# Substitutions in an antibody Fv against a Planctomycetota HPt domain

The target, an HPt domain-containing protein from Planctomycetota: MTATTVATGPIYSTFGDDPDMGELVDMFVGEIPDRIAALEAQFAEGDLTRLGQTAHQLKGAAGSYGFPCVTPVAARVEAAAKGNEPEDRVREALDELVAMCGRMRAGAGQ

The starting antibody Fv: VH: EVQLVESGGGLVQPGGSLRLSCAASGFTRSSYVMHWVRQAPGKGLEWVASIFTINGNTYYADSVKGRFTISADTSKNTAYLQMNSLRAEDTAVYYCARNDLSSKKSLAFAYWGQGTLVTVSS VL: DIQMTQSPSSLSASVGDRVTITCRASQSIFTYLAWYQQKPGKAPKLLIYSADTLESGVPSRFSGSRSGTDFTLTISSLQPEDFATYYCQQSDLFDPEAWTFGQGTKVEIK

Backbone model:
Amino acid sequence: MTATTVATGPIYSTFGDDPDMGELVDMFVGEIPDRIAALEAQFAEGDLTRLGQTAHQLKGAAGSYGFPCVTPVAARVEAAAKGNEPEDRVREALDELVAMCGRMRAGAGQ
Amino acid sequence: EVQLVESGGGLVQPGGSLRLSCAASGFTRSSYVMHWVRQAPGKGLEWVASIFTINGNTYYADSVKGRFTISADTSKNTAYLQMNSLRAEDTAVYYCARNDLSSKKSLAFAYWGQGTLVTVSS
Amino acid sequence: DIQMTQSPSSLSASVGDRVTITCRASQSIFTYLAWYQQKPGKAPKLLIYSADTLESGVPSRFSGSRSGTDFTLTISSLQPEDFATYYCQQSDLFDPEAWTFGQGTKVEIK
């Protein structure tokens, strides 16, 4: 078992150095801040339906652009929102997603 | 000159199978997203299936899930649509289409073939 | 599950008229909307991508715009060659499971 309690470093796409996919990865990463802003606004408004929809989009797309680690975290937010879980549970799931998305980077990494 | 050419259409009985091919030429990219879109006579466009060739991820419309399989052979610049358990409502012109991945701002279907007709009839 | 609602289903207009076609997304797709033209017996042709950017070779009388989840295709001065059916399409990076088309708008010349 790797005993990593908190991952804080940048996350790069598994396709970041592919000459054909790198541009799509750049577009995807570039849109993440707007998607996070949407999630935060939807949570603040109590709009769990839209929150679940936005989380569903991230869940469905992340793997195709080479960010498979995002998929389960986005799925947790979707499930919490669609299941009408208590606000503190939805907030906790959303915090994890926002933190992970903040680590995403374009490029291939070093 | 870039070109997509579909083939493999024809007349088939309900319950039958067909395999469509989409041959690409003039493209220099080895990783791409390929799509199949169909249009029933007198009707609108319906997205059917997509494949991301870099990792083989596939996506299907609910109407074809479990019956159709999209695949690609990048060494031959060819995508395929295997259609099984065909029904009358699958009768359509089938187009292949492809994104222009050289454009950072577009996942739109920039390239289209001319289509191949599939008729499912007794 | 993003649904694209396109209107009108058909319209008749005279050469020189301004024509407007609308497409509404059931939830935010940001600017990821494309417009296609299809003439009888031909494959669709991309006109506009990213809501408002003209594809190369498309006449400047075509334009696209966005207001929230409402998207508009405008033909500023209808020409005889613009007789066709027009489709919008969701092309969101974050929803590859639903690259769905609107139902289409047939533009007929009076």

The site was mostly helical. The heavy chain met a loop carrying Asp18 and Asp20 and reached across to Ser64, while the light chain covered a hydrophobic patch around Phe28, Ile32 and Leu58, bordered by Glu31 and Arg35. Antibody residues carry the prefix H: or L:, target residues have none, and numbering is sequential along each chain.

Nothing was measured in a laboratory: all structures and outcomes were computed. Each mutant was built on and compared with the baseline, the best design up to that point.

## Leucine in place of H:Phe52, tryptophan in place of L:Phe94

Predicted affinity was maintained with this pair. In CDR-H2, H:Phe52 had rested against Met21, Ser64 and Tyr65, whereas leucine only grazed the first two. In CDR-L3, L:Phe94 had covered Phe28, Glu31, Ile32, Arg35 and Leu58, but tryptophan kept only Arg35. The thinner contacts did not explain the neutral result, and neither substitution was retained.

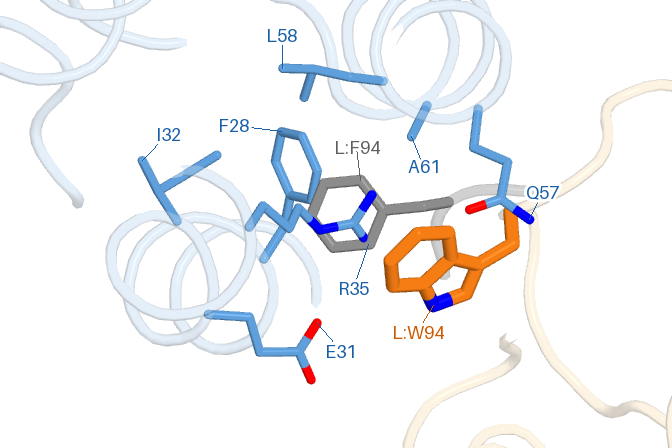
Tryptophan in place of L:Phe94 near Phe28, Ile32 and Arg35, with the old side chain gray, the new one orange and target residues blue. Throughout, dashed lines are the polar contacts of just the one model drawn; the text counts only contacts that most of the models share.

## Aspartate in place of H:Asn57

Calculations indicated that this CDR-H2 substitution favored complex formation. Asparagine had only brushed Gly63 and Ser64, while aspartate hydrogen-bonded to both the backbone and side chain of Ser64. A carboxylate is a strong acceptor, which probably outweighed the loss of a hydrogen bond between H:Arg29 and the Pro19 backbone. This mutant became the baseline.

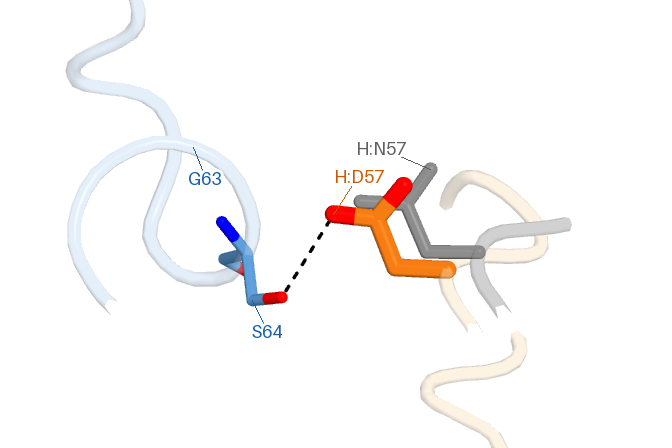
Aspartate in place of H:Asn57, beside Gly63 and Ser64.

## Glutamate in place of H:Lys105, asparagine in place of L:Phe94

This variant was predicted to bind far worse and could not be placed reliably on the target. H:Lys105, in CDR-H3, had made no lasting contact. Putting a small polar amide against the hydrophobic patch was therefore the likelier cause, although the charge reversal could have contributed.

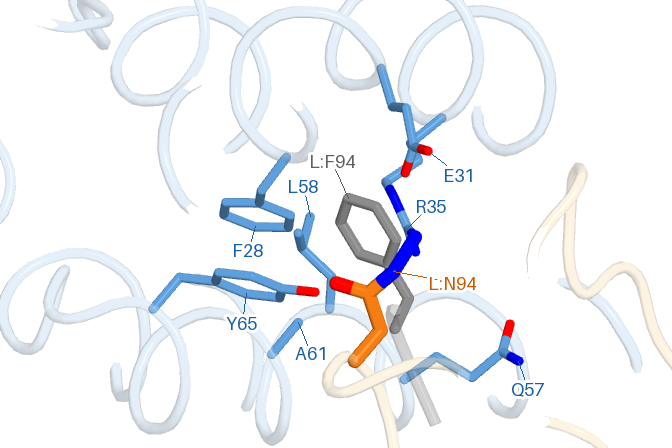
Asparagine in place of L:Phe94, with Phe28, Arg35 and Leu58.

## Phenylalanine in place of H:Lys104, tyrosine in place of L:Phe94

The modelled mutant was a far worse binder than the baseline, again with no dependable binding geometry. H:Lys104 of CDR-H3 had lain at the fringe, just reaching Met27. Tyrosine may have forced a hydroxyl into nonpolar surroundings, but the two effects could not be separated.

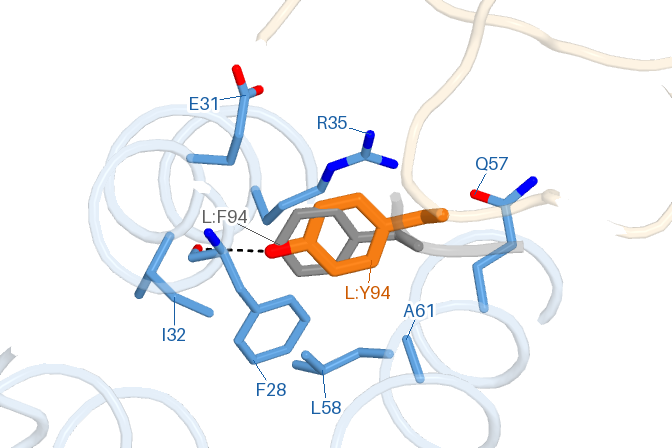
Tyrosine in place of L:Phe94, with Phe28, Ile32 and Leu58.

## Methionine in place of H:Phe52

Computed affinity worsened. Methionine kept the contact with Tyr65 but gave up Met21 and Ser64. Nearby, H:Asp57 lost a hydrogen bond to Ser64, and H:Tyr59 lost one to the Gly60 backbone. Since leucine had been tolerated in an earlier pair, disturbance of these neighbors seemed a better explanation than loss of the ring alone.

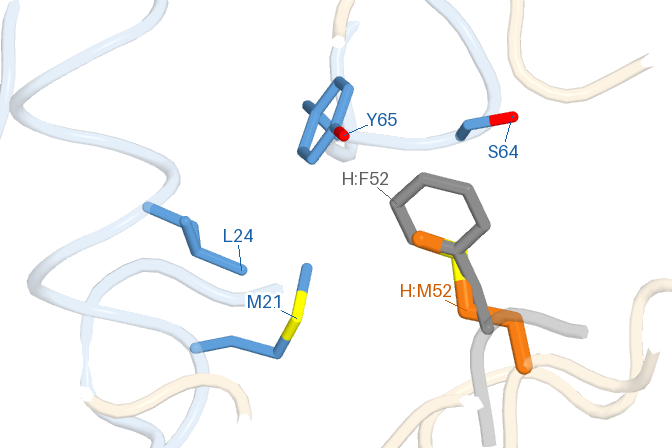
Methionine in place of H:Phe52, with Met21, Ser64 and Tyr65.

## Valine in place of H:Leu101

In the calculations, this CDR-H3 substitution was neutral toward complex formation. Leucine had leaned on Asp20 and Leu24, while the shorter valine only skimmed Glu23. That packing apparently contributed little, and the baseline stood.

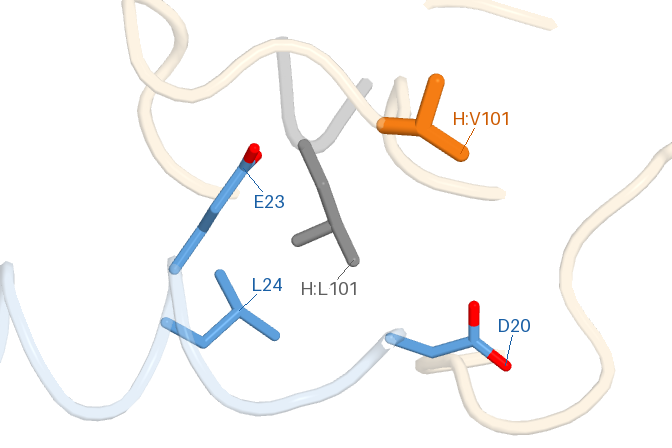
Valine in place of H:Leu101, with Asp20, Glu23 and Leu24.

## Methionine in place of L:Phe30

This CDR-L1 variant was expected to bind about as well as the baseline. The ring had lain against Arg35, whereas methionine made only glancing contact with Glu31. The ring thus seemed dispensable, but replacing it offered no gain, so it stayed.

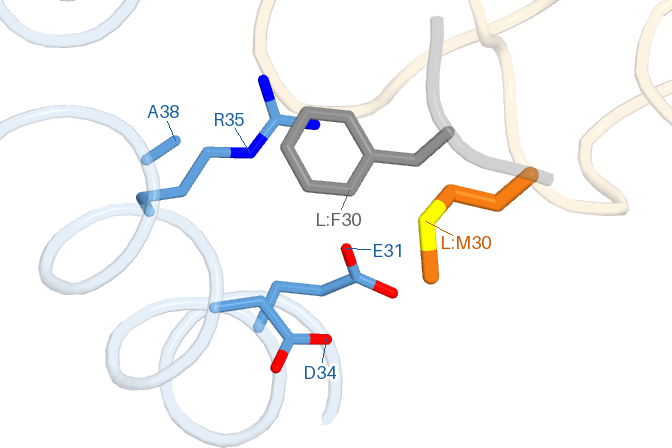
Methionine in place of L:Phe30, with Glu31 and Arg35.

## Proline in place of H:Asn55, tryptophan in place of L:Phe94

The pair gave a far worse predicted binder, whose position on the target was uncertain. H:Asn55 had rested on Phe15. Proline restricts the backbone and lacks an amide hydrogen, so it may have distorted CDR-H2. The earlier tolerance of this tryptophan pointed toward proline, though that was with a different partner substitution and baseline.

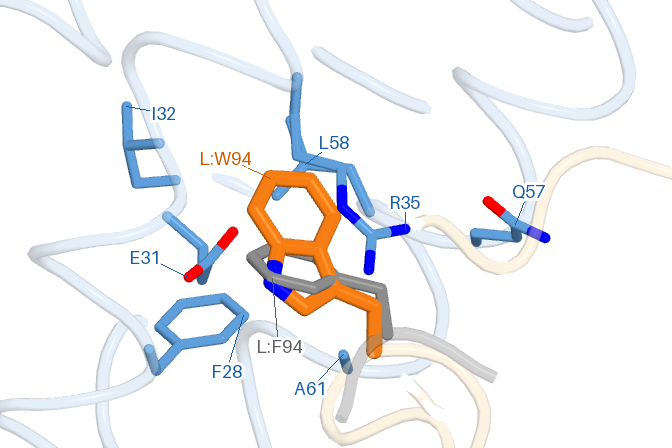
Tryptophan in place of L:Phe94, with Phe28, Arg35 and Leu58.

## Valine in place of H:Ser102, phenylalanine in place of L:Leu93

Modelled affinity fell. In CDR-H3, valine scarcely reached Glu23, just like serine. In CDR-L3, phenylalanine preserved leucine's packing against Met27 and Tyr65 and its backbone hydrogen bond to Tyr65, and added Leu24 and Phe28. These broader contacts did not account for the decline, and neither substitution could be singled out.

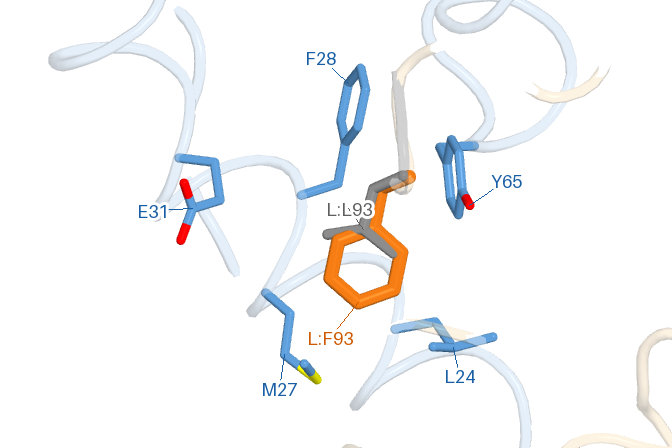
Phenylalanine in place of L:Leu93, with Leu24, Met27, Phe28 and Tyr65.

## Glycine in place of H:Arg29

Calculations suggested that this CDR-H1 substitution neither helped nor hindered complex formation. It removed a salt bridge and packing with Asp20, while L:Tyr32 gained contact with Met27. Surface salt bridges often contribute little because water competes for both charges, which may have applied here. Arginine remained in the baseline.

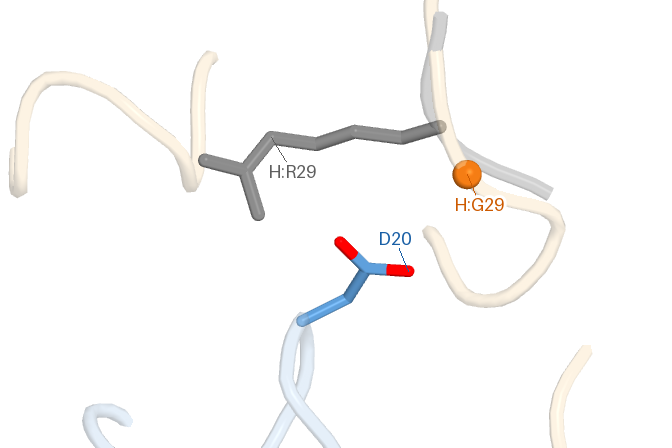
Glycine in place of H:Arg29 near Asp20, with the old binder laid onto the new pose.

## Methionine in place of H:Leu107, leucine in place of L:Pro96

This variant was predicted to bind far better. In CDR-H3, the longer methionine settled against Leu24, which leucine had hardly reached. In CDR-L3, the new leucine kept proline's contact with Ala61, although L:Leu93 lost its packing on Tyr65. Better hydrophobic filling or a less constrained loop may have helped, but neither substitution was tested alone. Both were carried forward.

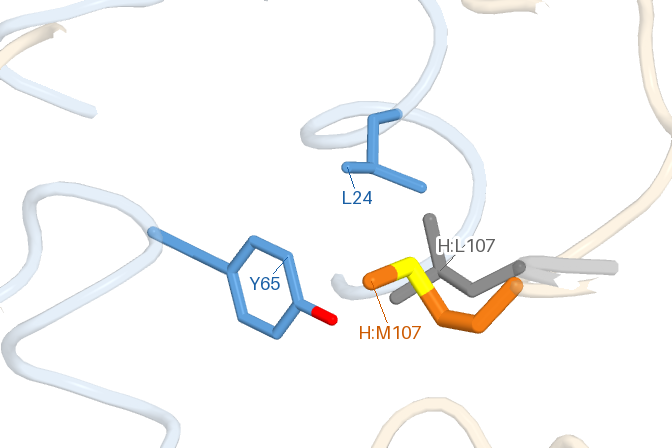
Methionine in place of H:Leu107, with Leu24 and Tyr65.

## Glutamate in place of L:Ile29

By computation, this mutant was a better binder than the baseline. Neither side chain at this CDR-L1 position touched the target consistently, so the effect was presumably indirect. L:Leu93 gained packing with Glu31 and Tyr65, and H:Tyr59 with Ser64, while H:Phe52 lost Met21 and Tyr65, and H:Met107 lost Leu24. These mixed shifts offered no clear explanation. Glutamate joined the baseline.

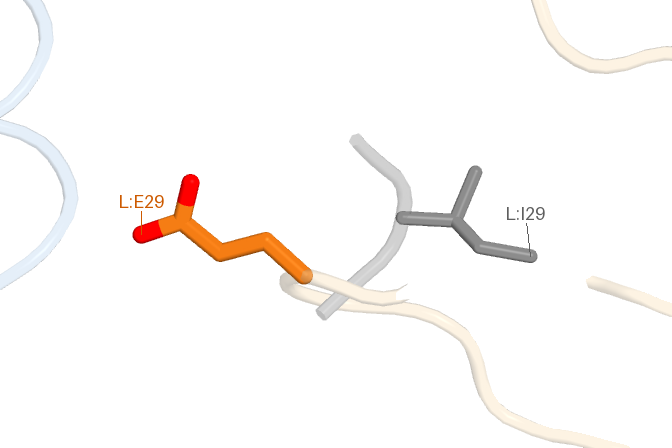
Glutamate in place of L:Ile29, with no target residue close enough to be drawn.

## Methionine in place of H:Tyr59, asparagine in place of L:Leu93

Predicted affinity dropped sharply. H:Tyr59 of CDR-H2 had hydrogen-bonded to Ser64 and the Gly60 backbone, which methionine, lacking a hydroxyl, did not. Asparagine added a hydrogen bond to Tyr65 but surrendered leucine's packing against Met27 and Tyr65. Farther away, H:Ser30 lost its hydrogen bonds to Asp20. Either substitution could have been responsible.

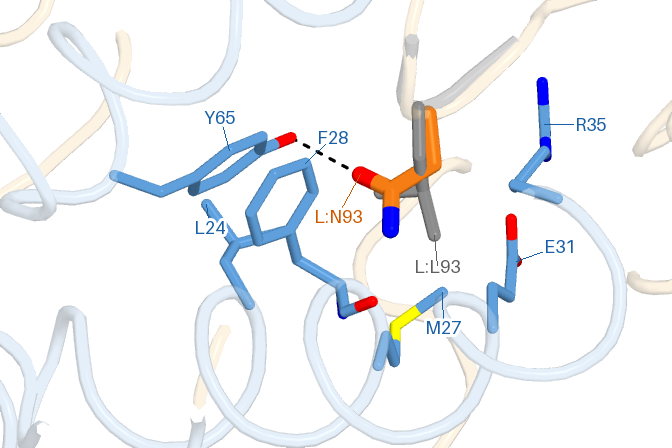
Asparagine in place of L:Leu93, with Met27, Glu31 and Tyr65.

## Tryptophan in place of both H:Arg29 and L:Tyr32

Calculations indicated that the pair was neutral toward complex formation. H:Trp29 made no lasting contact, so the Asp20 salt bridge again appeared expendable. In CDR-L1, L:Trp32 reproduced tyrosine's packing on Met27 and hydrogen bond to Glu31, consistent with both being aromatic hydrogen-bond donors. Neither was adopted.

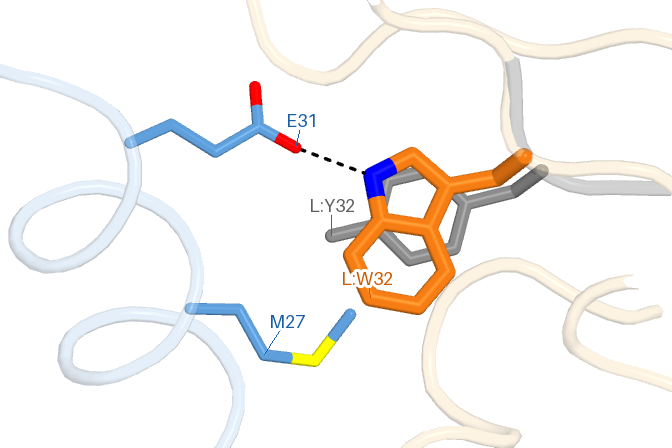
Tryptophan in place of L:Tyr32, with Met27 and Glu31.

## Phenylalanine in place of L:Leu96

This variant was expected to bind worse. Leucine had fitted against Ala61 and Tyr65, whereas phenylalanine lay against Ser64 and Tyr65, and H:Tyr59 lost its packing on Ser64. The ring was perhaps too bulky for the space by Ala61 and crowded its neighbor.

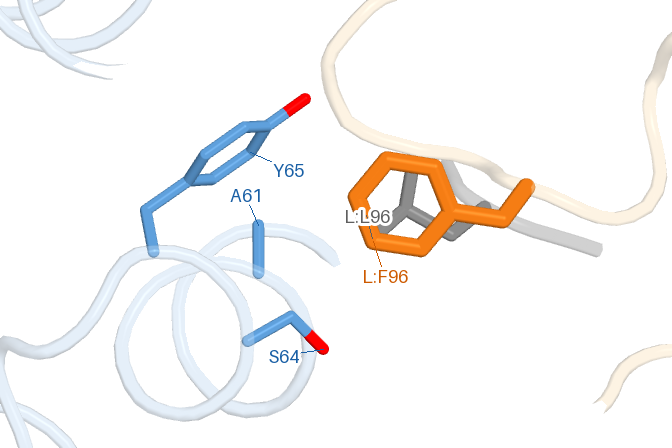
Phenylalanine in place of L:Leu96, with Ala61, Ser64 and Tyr65.

## The final design and what the target favors

The best design carried H:Asp57, H:Met107, L:Glu29 and L:Leu96. It was predicted to bind far better than the starting Fv, with a confidently modelled interface.

Its sequence: VH: EVQLVESGGGLVQPGGSLRLSCAASGFTRSSYVMHWVRQAPGKGLEWVASIFTINGDTYYADSVKGRFTISADTSKNTAYLQMNSLRAEDTAVYYCARNDLSSKKSMAFAYWGQGTLVTVSS VL: DIQMTQSPSSLSASVGDRVTITCRASQSEFTYLAWYQQKPGKAPKLLIYSADTLESGVPSRFSGSRSGTDFTLTISSLQPEDFATYYCQQSDLFDLEAWTFGQGTKVEIK

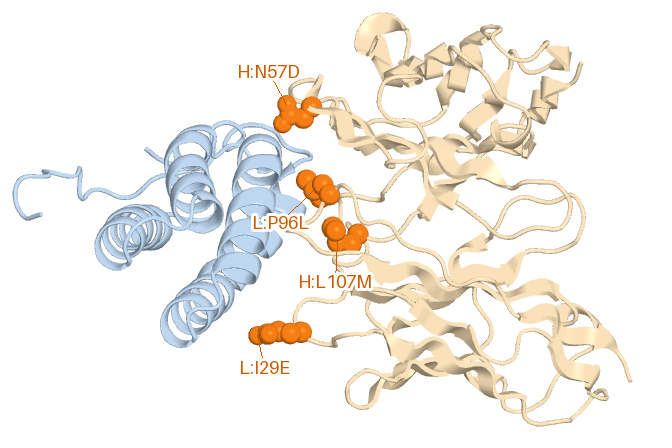
The whole final complex, with the target pale blue, the binder pale orange and side chains that differ from the start as orange spheres.

The predictions favored hydrophobic side chains in CDR-L3: L:Phe94 against Phe28, Ile32 and Leu58, L:Leu93 against Met27 and Tyr65, and L:Leu96 against Ala61. They also favored hydrogen-bonding partners for Ser64, namely the H:Asp57 carboxylate and H:Tyr59 hydroxyl. H:Met107 was favored in combination with L:Leu96, and L:Glu29 without direct contact.

H:Ser30 and H:Ser31 bonded to the acidic loop, and L:Asp92 paired with Arg35, but these were never varied. H:Arg29, H:Leu101 and L:Phe30 tolerated replacement, and L:Tyr32 accepted another aromatic donor.

The predictions argued against methionine in place of H:Phe52 and phenylalanine in place of L:Leu96. On the weaker evidence of paired substitutions, they also discouraged proline in place of H:Asn55, removal of H:Tyr59, asparagine or phenylalanine in place of L:Leu93, and asparagine or tyrosine in place of L:Phe94.